Researcher: This site on a bacterial nucleotidyltransferase domain-containing protein mixes exposed aromatic side chains with acidic residues and loop backbone. A nanobody has to cover the greasy parts while satisfying the polar groups it takes out of water.

The target is: MLSETDQQIVNRFKGLLHEQGVPVEDLIVFGSRARGDAETDSDLDILIVVSRKDKEVVRIVDHCAWEIGFNESIIIQPVVMTHQQAYESPERVSLLMQAVREEGVHV

The starting nanobody is: QVQLQESGGGLVQPGGSLRLSCAASGFSISTAMLRWYRQAPGEEREFVAFIIGPRDRTNYADSVKGRFTISRDNGKNTLYLQMNSLKPEDTAVYFCVAEFNPDRASWGQGTQVTVSS

Co-folded model of the target and the binder:
Amino acid sequence: MLSETDQQIVNRFKGLLHEQGVPVEDLIVFGSRARGDAETDSDLDILIVVSRKDKEVVRIVDHCAWEIGFNESIIIQPVVMTHQQAYESPERVSLLMQAVREEGVHV
Amino acid sequence: QVQLQESGGGLVQPGGSLRLSCAASGFSISTAMLRWYRQAPGEEREFVAFIIGPRDRTNYADSVKGRFTISRDNGKNTLYLQMNSLKPEDTAVYFCVAEFNPDRASWGQGTQVTVSS
Repeated sequence: MLSETDQQIVNRFKGLLHEQGVPVEDLIVFGSRARGDAETDSDLDILIVVSRKDKEVVRIVDHCAWEIGFNESIIIQPVVMTHQQAYESPERVSLLMQAVREEGVHV
Repeated sequence: QVQLQESGGGLVQPGGSLRLSCAASGFSISTAMLRWYRQAPGEEREFVAFIIGPRDRTNYADSVKGRFTISRDNGKNTLYLQMNSLKPEDTAVYFCVAEFNPDRASWGQGTQVTVSS
């Protein structure tokens, strides 16, 4: 479960992604902050499911994550996948997607 | 021109201490994510520590937790790494890094730390 502080950080990140034109379909926090066992200095692991993925989308996501993370004094670790990559391809059985399915918090 | 210059390395006995400094010029260290990395001969570069953002949030590699302390002095534009209880395994070239965004970082030239009897 996300803390109130983490939810506010994610909301700012989501807002910035929207402002920058990233075609977000879903945002899913996973890892220790989703499980509720995070240390204050734990990374914020977040999957961004997009309708279309290219190098520019990935670059914009990385910059948004860096800006929000810098201002909040945390490391945001973004992973960008299309819907097909997340739910319909071999990546869906990866250790990352297993964590997302088991403990992910949709935001 | 952005530059980072490390100093304070040297030869030290096991159990000893060193303090590394990284003097920055051409930018304010308050605007960057700051990190230390190290590289032992024949190995890949290994993360050591970072300090980030306005609250000075820090984190460390497990191998150095409790022994190393990262800090900075914005007034002197200098990043530090205090290394205590040094072990032979800490022998490496140590680099400071300033990350300005995901696409742009500057690295120092490195300073050698050797821990040996």

Where do they meet?

Modeller: All structures and binding outcomes here come from computation, not measurement. Numbering runs sequentially along each chain. The binder's CDR1 meets target Trp66, Phe70 and Ile75. CDR2 lies along the target's stretch from Phe70 to Ile75 and reaches Thr40, while CDR3 faces the helix carrying Asp62, His63 and Trp66. Each variant is compared with its parent, the best design so far.

Researcher: What does aspartate in place of the binder's Asn59 do?

Modeller: Predicted affinity is about the same, so the parent stays. Asn59 only grazes target Asp41, and aspartate brings a like charge near it. Binder Arg57 shifts its hydrogen bond from the backbone of target Thr40 to that of Asp41. Any repulsion may be softened by water.

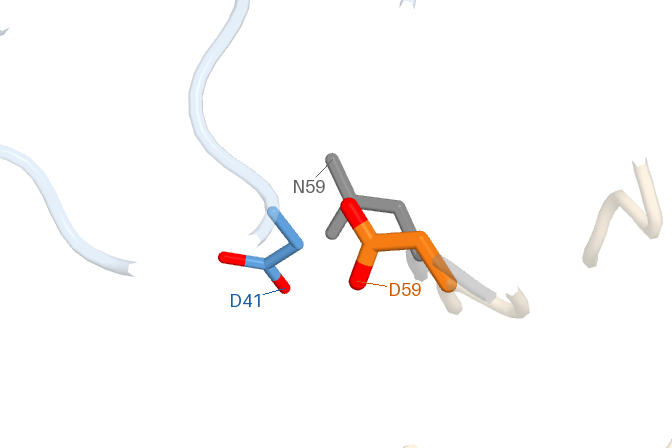
Aspartate in place of Asn59 near target Asp41, with the old side chain gray, the new one orange and target residues blue. Dashes in these pictures mark polar contacts in a single prediction; the discussion ignores those that don't recur across predictions.

Researcher: And tyrosine in place of Phe50, with lysine in place of Arg55?

Modeller: The pair is predicted to improve binding and becomes the parent. Either ring rests on target Ile75. Lys55 keeps the packing and main-chain hydrogen bond with target Ser73, but lacks arginine's bond to the Glu72 backbone. Binder Met33 also leaves target Phe70. These contacts don't explain the gain, and neither mutation can be credited alone.

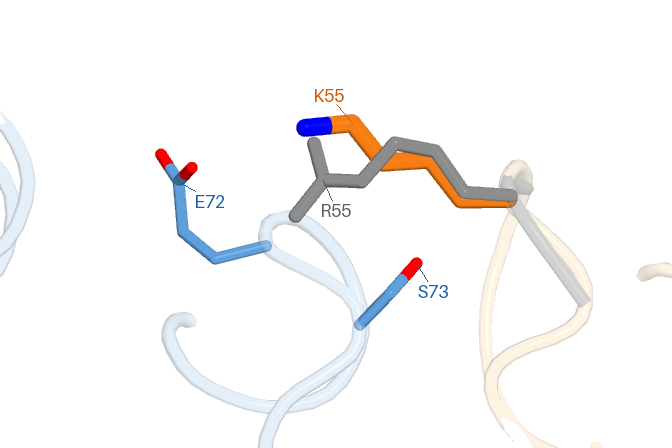
Lysine in place of Arg55, with target Glu72 and Ser73.

Researcher: What about phenylalanine in place of Met33, arginine in place of Lys55 and tryptophan in place of Glu99?

Modeller: That is a large predicted loss, with no reliable bound structure. In the parent, Met33 and Glu99 both touch target Trp66, the glutamate through a hydrogen bond. Two bulky rings may crowd that spot.

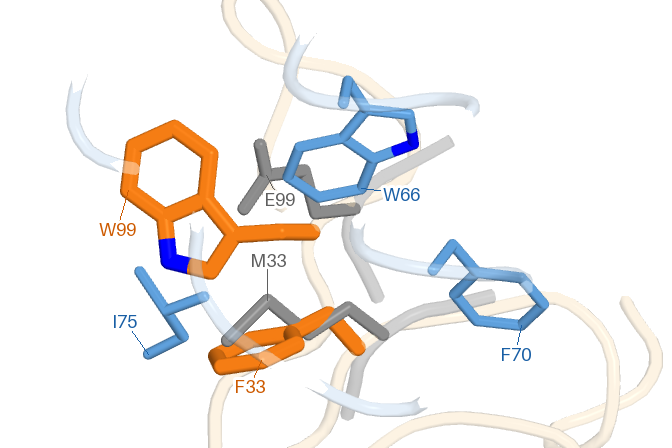
Phenylalanine in place of Met33 and tryptophan in place of Glu99, with target Trp66, Phe70 and Ile75.

Researcher: In CDR3, how about methionine in place of Asn101 and tyrosine in place of Pro102?

Modeller: They are expected to hurt badly, and the binder's placement becomes uncertain. Asn101 lies against target His63, and Pro102 against Asp62, His63 and Trp66. Proline's compact ring also restrains the backbone, so replacing it could cost both fit and loop shape.

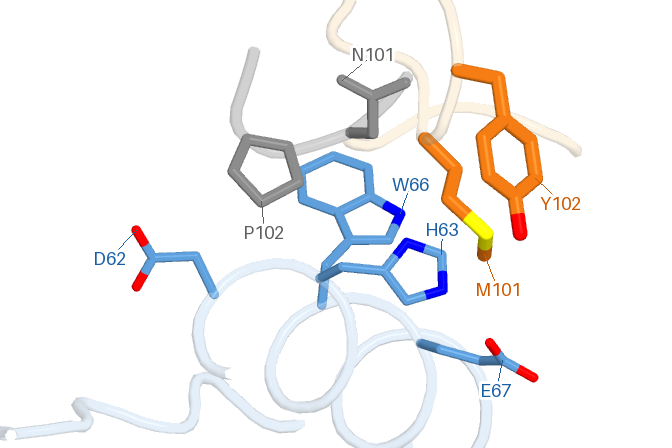
Methionine in place of Asn101 and tyrosine in place of Pro102, with target Asp62, His63, Trp66 and Glu67.

Researcher: Take threonine in place of Ile52, serine in place of Lys55 and tyrosine in place of Asp56.

Modeller: Predicted affinity is far lower, and no dependable complex emerges. The parent's Ile52 covers target Phe70 and Ser73, Lys55 leans on Ser73, and Asp56 skims it. Smaller polar residues at 52 and 55 plausibly remove needed packing.

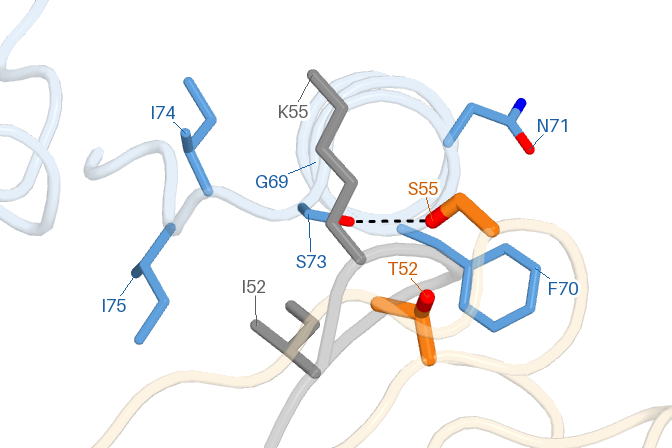
Threonine in place of Ile52 and serine in place of Lys55, with target Phe70, Ser73 and their neighbours.

Researcher: What about just isoleucine in place of Met33?

Modeller: This brings a large predicted gain and is carried forward. Methionine touches target Trp66 and Ile75; isoleucine reaches Phe70 as well. Binder Ile52 adds contact with target Ile74, and binder Gly53 forms a backbone hydrogen bond to Ser73. The stiffer, branched side chain seems to fit this hydrophobic patch better and help seat CDR2.

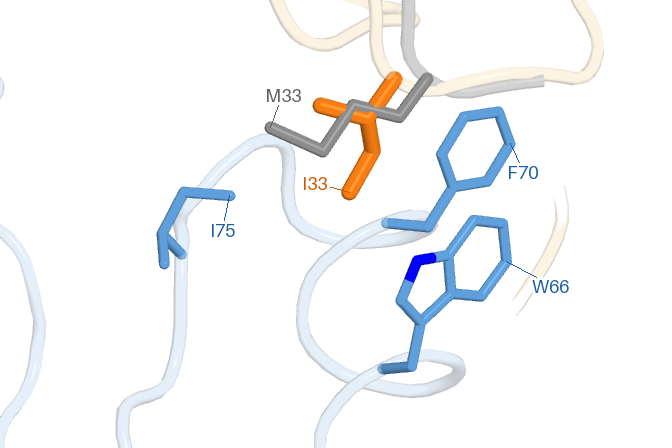
Isoleucine in place of Met33, with target Trp66, Phe70 and Ile75.

Researcher: And tyrosine in place of Asn101?

Modeller: The predicted effect is strongly negative. Tyrosine still contacts target His63 and adds a hydrogen bond to it. But binder Pro102 and Asp103 lose their hold on His63, and Glu99 loses its bond to Trp66. The larger ring apparently makes its own contact at its neighbours' expense.

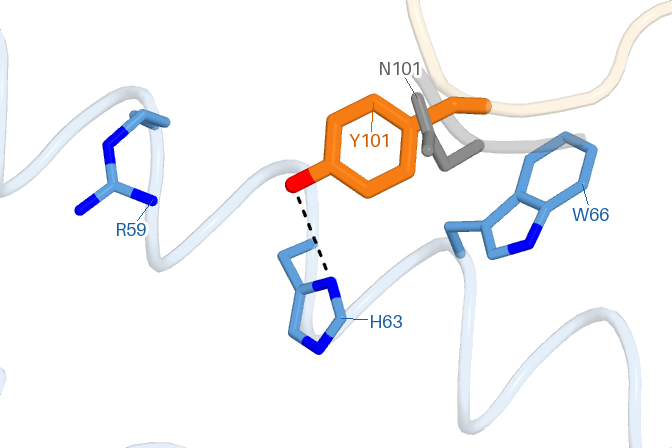
Tyrosine in place of Asn101, with target Arg59, His63 and Trp66.

Researcher: Consider arginine in place of Ile33, serine in place of Arg57 and leucine in place of Glu99.

Modeller: They are predicted to impair binding severely, leaving no trustworthy pose. Serine removes a like charge near the target's Arg33, but shortens a side chain that rests on Ser73. Binder position 33 would bring charge into the hydrophobic patch, and leucine cannot accept Trp66's hydrogen bond. Any of these could contribute.

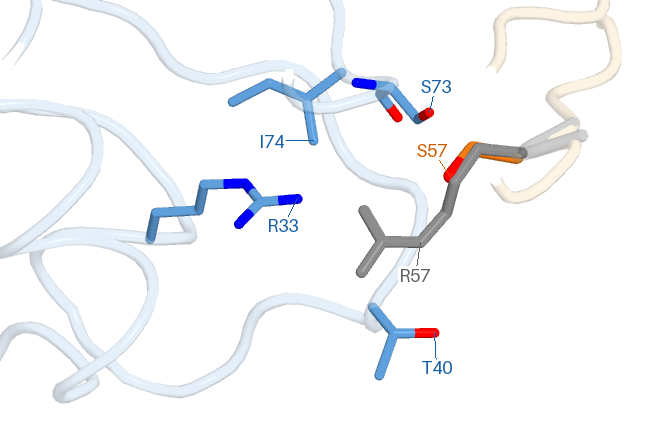
Serine in place of Arg57, overlaid on the parent's pose, with target Arg33, Thr40, Ser73 and Ile74.

Researcher: What of valine in place of Ile33, histidine in place of Arg57 and serine in place of Asp103?

Modeller: Predicted affinity falls sharply. Valine keeps isoleucine's partners, and histidine adds contact with target Thr40 and Asp41, including a bond to the Thr40 backbone. However, Ser103 lacks aspartate's hydrogen bond to target His63, and Glu99's bond to Trp66 disappears. A looser CDR3 may outweigh the additions.

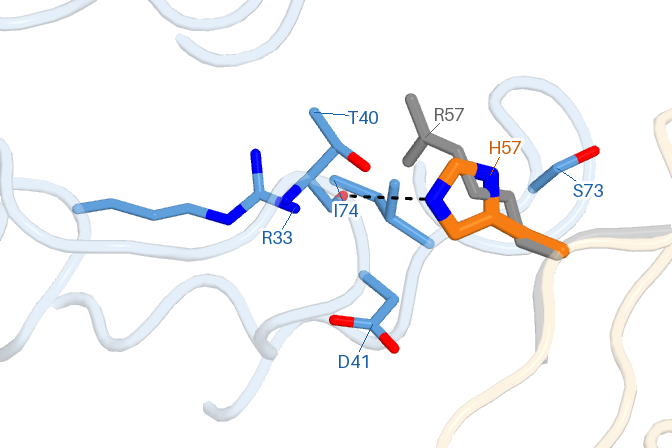
Histidine in place of Arg57, with target Arg33, Thr40, Asp41, Ser73 and Ile74.

Researcher: How does tyrosine in place of Ala32 fare?

Modeller: It is expected to hurt considerably. Both residues merely brush target Phe70, and binder Asp103 even gains packing on His63, so the contacts leave this unexplained. The ring might disturb CDR1 itself.

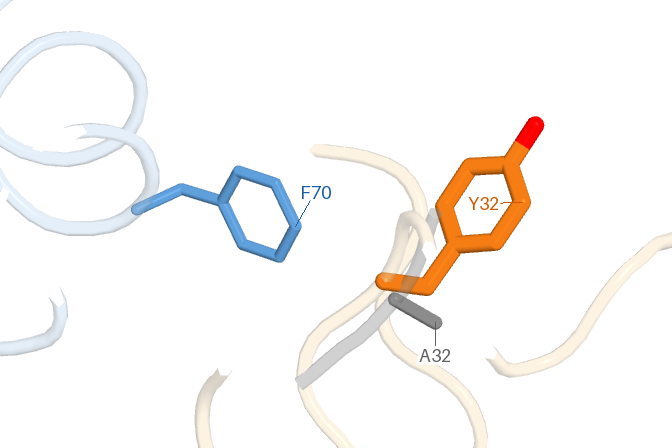
Tyrosine in place of Ala32, with target Phe70.

Researcher: And glycine in place of Arg57, with glutamine in place of Pro102?

Modeller: The predicted effect is negative. Glycine gives up most of the contact with target Ser73, and glutamine holds none of proline's partners on the helix. Binder Gly53, Glu99 and Asn101 also lose their contacts with Ser73, Trp66 and His63 respectively, suggesting both loops loosen.

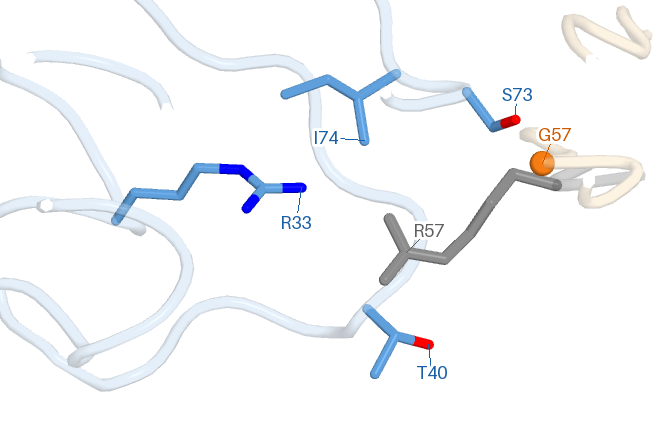
Glycine in place of Arg57, with target Arg33, Thr40, Ser73 and Ile74.

Researcher: Does leucine in place of Ile33 matter?

Modeller: Yes, predicted affinity is lower. Leucine keeps target Ile75 but loses Trp66 and Phe70. It is isoleucine's isomer, branching one carbon farther from the backbone, so shape appears to count here as well as hydrophobicity.

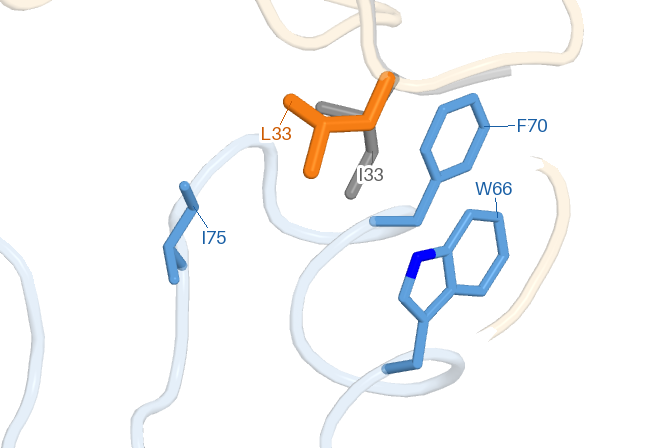
Leucine in place of Ile33, with target Trp66, Phe70 and Ile75.

Researcher: What about glutamine in place of Arg35 and alanine in place of Gly53?

Modeller: Together they give a large predicted loss. Position 35 loses its faint contact with target Ile75. Ala53 grazes Phe70 without glycine's backbone bond to Ser73, and binder Ile33 leaves Ile75 as Ile52 reaches it. The added methyl may shift the loop, though its effect isn't isolated.

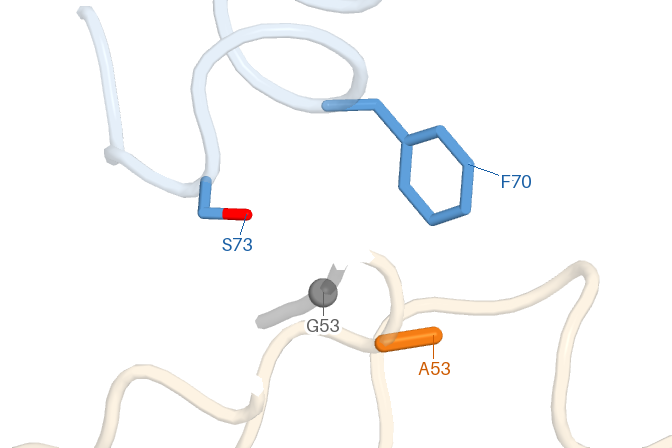
Alanine in place of Gly53, with target Phe70 and Ser73.

Researcher: Suppose asparagine in place of Ile33, arginine in place of Lys55 and tyrosine in place of Arg104.

Modeller: That is predicted to impair binding greatly. Arg55 gains a salt bridge and a backbone hydrogen bond with target Glu72, but polar Asn33 retains only Phe70. Binder Tyr50 loses a hydrogen bond to target Asp43, Ile52 leaves Phe70, and Gly53 releases Ser73. Position 104 has no lasting contact either way.

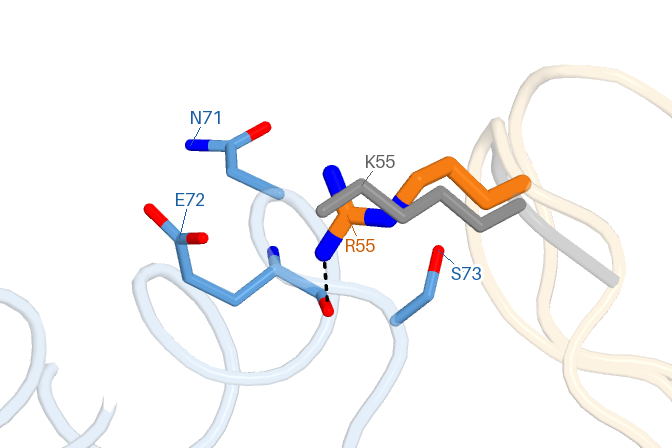
Arginine in place of Lys55, with target Asn71, Glu72 and Ser73.

Researcher: And those same mutations at 33 and 55, with leucine in place of Phe100?

Modeller: Predicted affinity is again far lower. Either residue at 100 only skims target Trp66. The salt bridge and the same losses recur, despite new contacts from binder Ile52 and Pro54. Both variants suggest that an exposed ion pair cannot make up for lost hydrophobic packing.

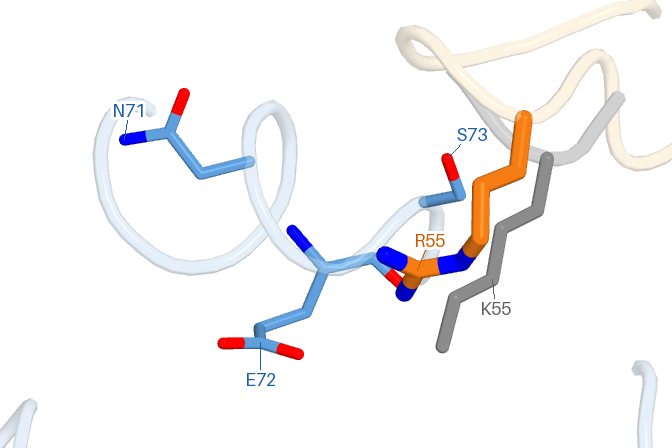
Arginine in place of Lys55 in this variant, with target Asn71, Glu72 and Ser73.

Researcher: How about leucine in place of Arg57, isoleucine in place of Phe100 and aspartate in place of Asn101?

Modeller: The predicted loss is large, with no credible docking to inspect. In the parent these residues touch target Ser73, Trp66 (lightly) and His63 respectively. Asp101 would add negative charge facing a helix that carries Asp62, but the cause stays unresolved.

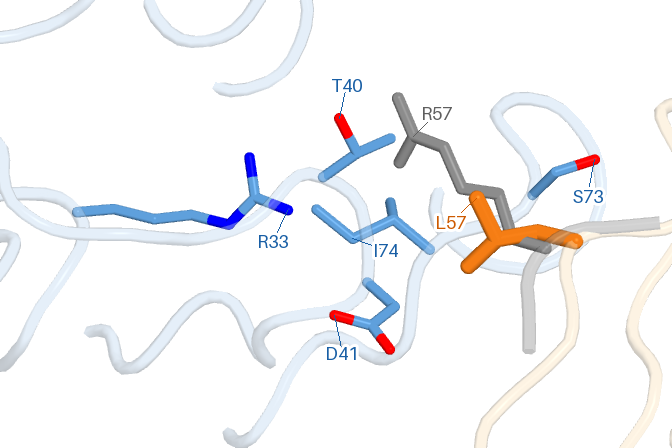
Leucine in place of Arg57, with target Arg33, Thr40, Asp41, Ser73 and Ile74.

Researcher: What of alanine in place of Asp56, tyrosine in place of Asp103 and aspartate in place of Arg104?

Modeller: These are expected to help, and the variant becomes the parent. Tyr103 trades aspartate's hydrogen bond to target His63 for one to Asp62, and spreads over Arg59, Asp62 and His63. Ala56 just brushes Ser73, and position 104 stays clear of the target. Binder Ile52 takes over Gly53's backbone bond to Ser73 and reaches Ile75. Tyrosine's broader contact is a plausible cause, though it isn't isolated.

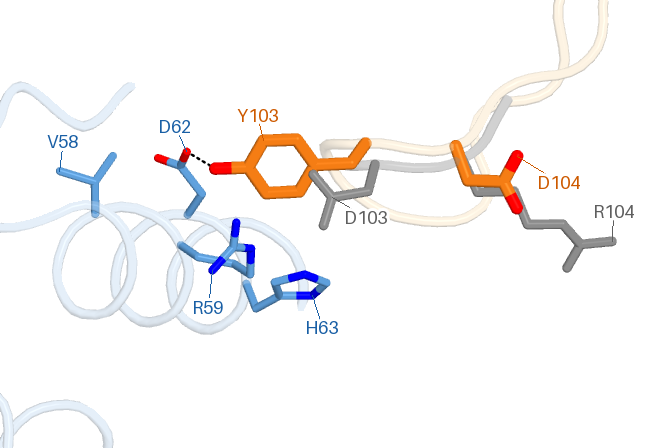
Tyrosine in place of Asp103 and aspartate in place of Arg104, with target Val58, Arg59, Asp62 and His63.

Researcher: And valine in place of Ile29?

Modeller: Predicted binding is essentially unchanged, and the parent is kept. Neither side chain makes sustained contact with the target, which probably makes the trim harmless.

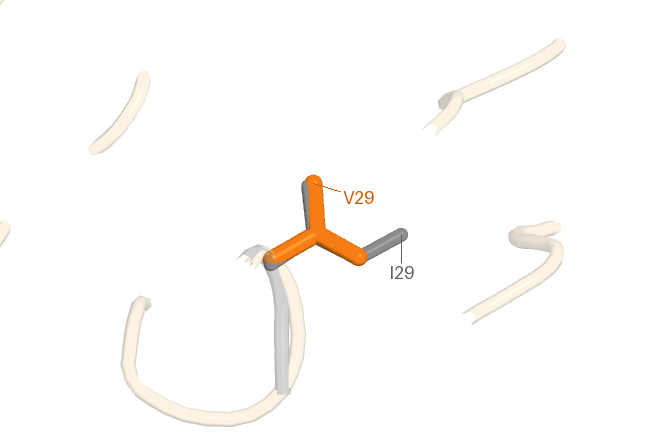
Valine in place of Ile29, with no target residue close enough to draw.

Researcher: What about isoleucine in place of Thr31, aspartate in place of Glu99 and alanine in place of Phe100?

Modeller: The predicted effect is heavily negative, and no convincing complex forms. Thr31 and Phe100 lie at the fringe of the target's aromatic patch, while Glu99 hydrogen-bonds to Trp66. The shorter aspartate may not reach, and losing phenylalanine could reshape CDR3.

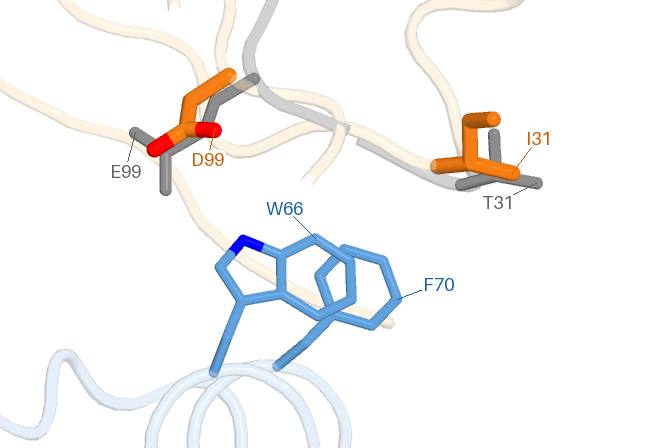
Isoleucine in place of Thr31 and aspartate in place of Glu99, with target Trp66 and Phe70.

Researcher: Which design comes out best overall?

Modeller: The one carrying Ile33, Tyr50, Lys55, Ala56, Tyr103 and Asp104. Its predicted affinity is far higher than the starting nanobody's, and its interface is modelled with confidence.

Its sequence is: QVQLQESGGGLVQPGGSLRLSCAASGFSISTAILRWYRQAPGEEREFVAYIIGPKARTNYADSVKGRFTISRDNGKNTLYLQMNSLKPEDTAVYFCVAEFNPYDASWGQGTQVTVSS

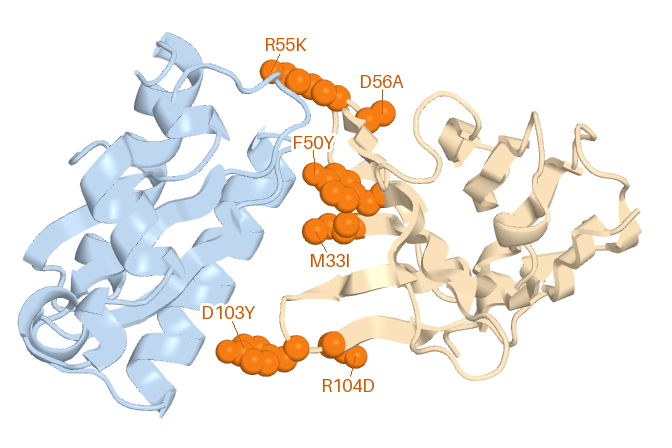
The final complex, with the target pale blue, the binder pale orange and side chains that differ from the start as orange spheres.

Researcher: So what does this target want from a binder?

Modeller: The predictions favor a closely fitted hydrophobic centre, most clearly isoleucine at binder position 33 against target Trp66, Phe70 and Ile75. Alongside it, Ile52 covers Phe70 and Ser73 through Ile75, while Tyr50 combines a ring on Ile75 with a hydrogen bond to Asp43. The main chain at binder positions 52 and 55 bonds to target Ser73, and Arg57 and Asn59 bond to the target's backbone at Thr40 and Asp41.

Against the helix, they favor a CDR3 with glutamate at 99 reaching Trp66, compact Asn101 and Pro102 by His63, and tyrosine at 103 bonding to Asp62. They disfavor leucine at 33 and tyrosine at 32 or 101. Less certainly, since those mutations come in groups, they argue against polar residues at 33 and against replacing Gly53, Glu99 or Pro102. A new hydrogen bond or salt bridge is not expected to pay when the contacts around it come apart.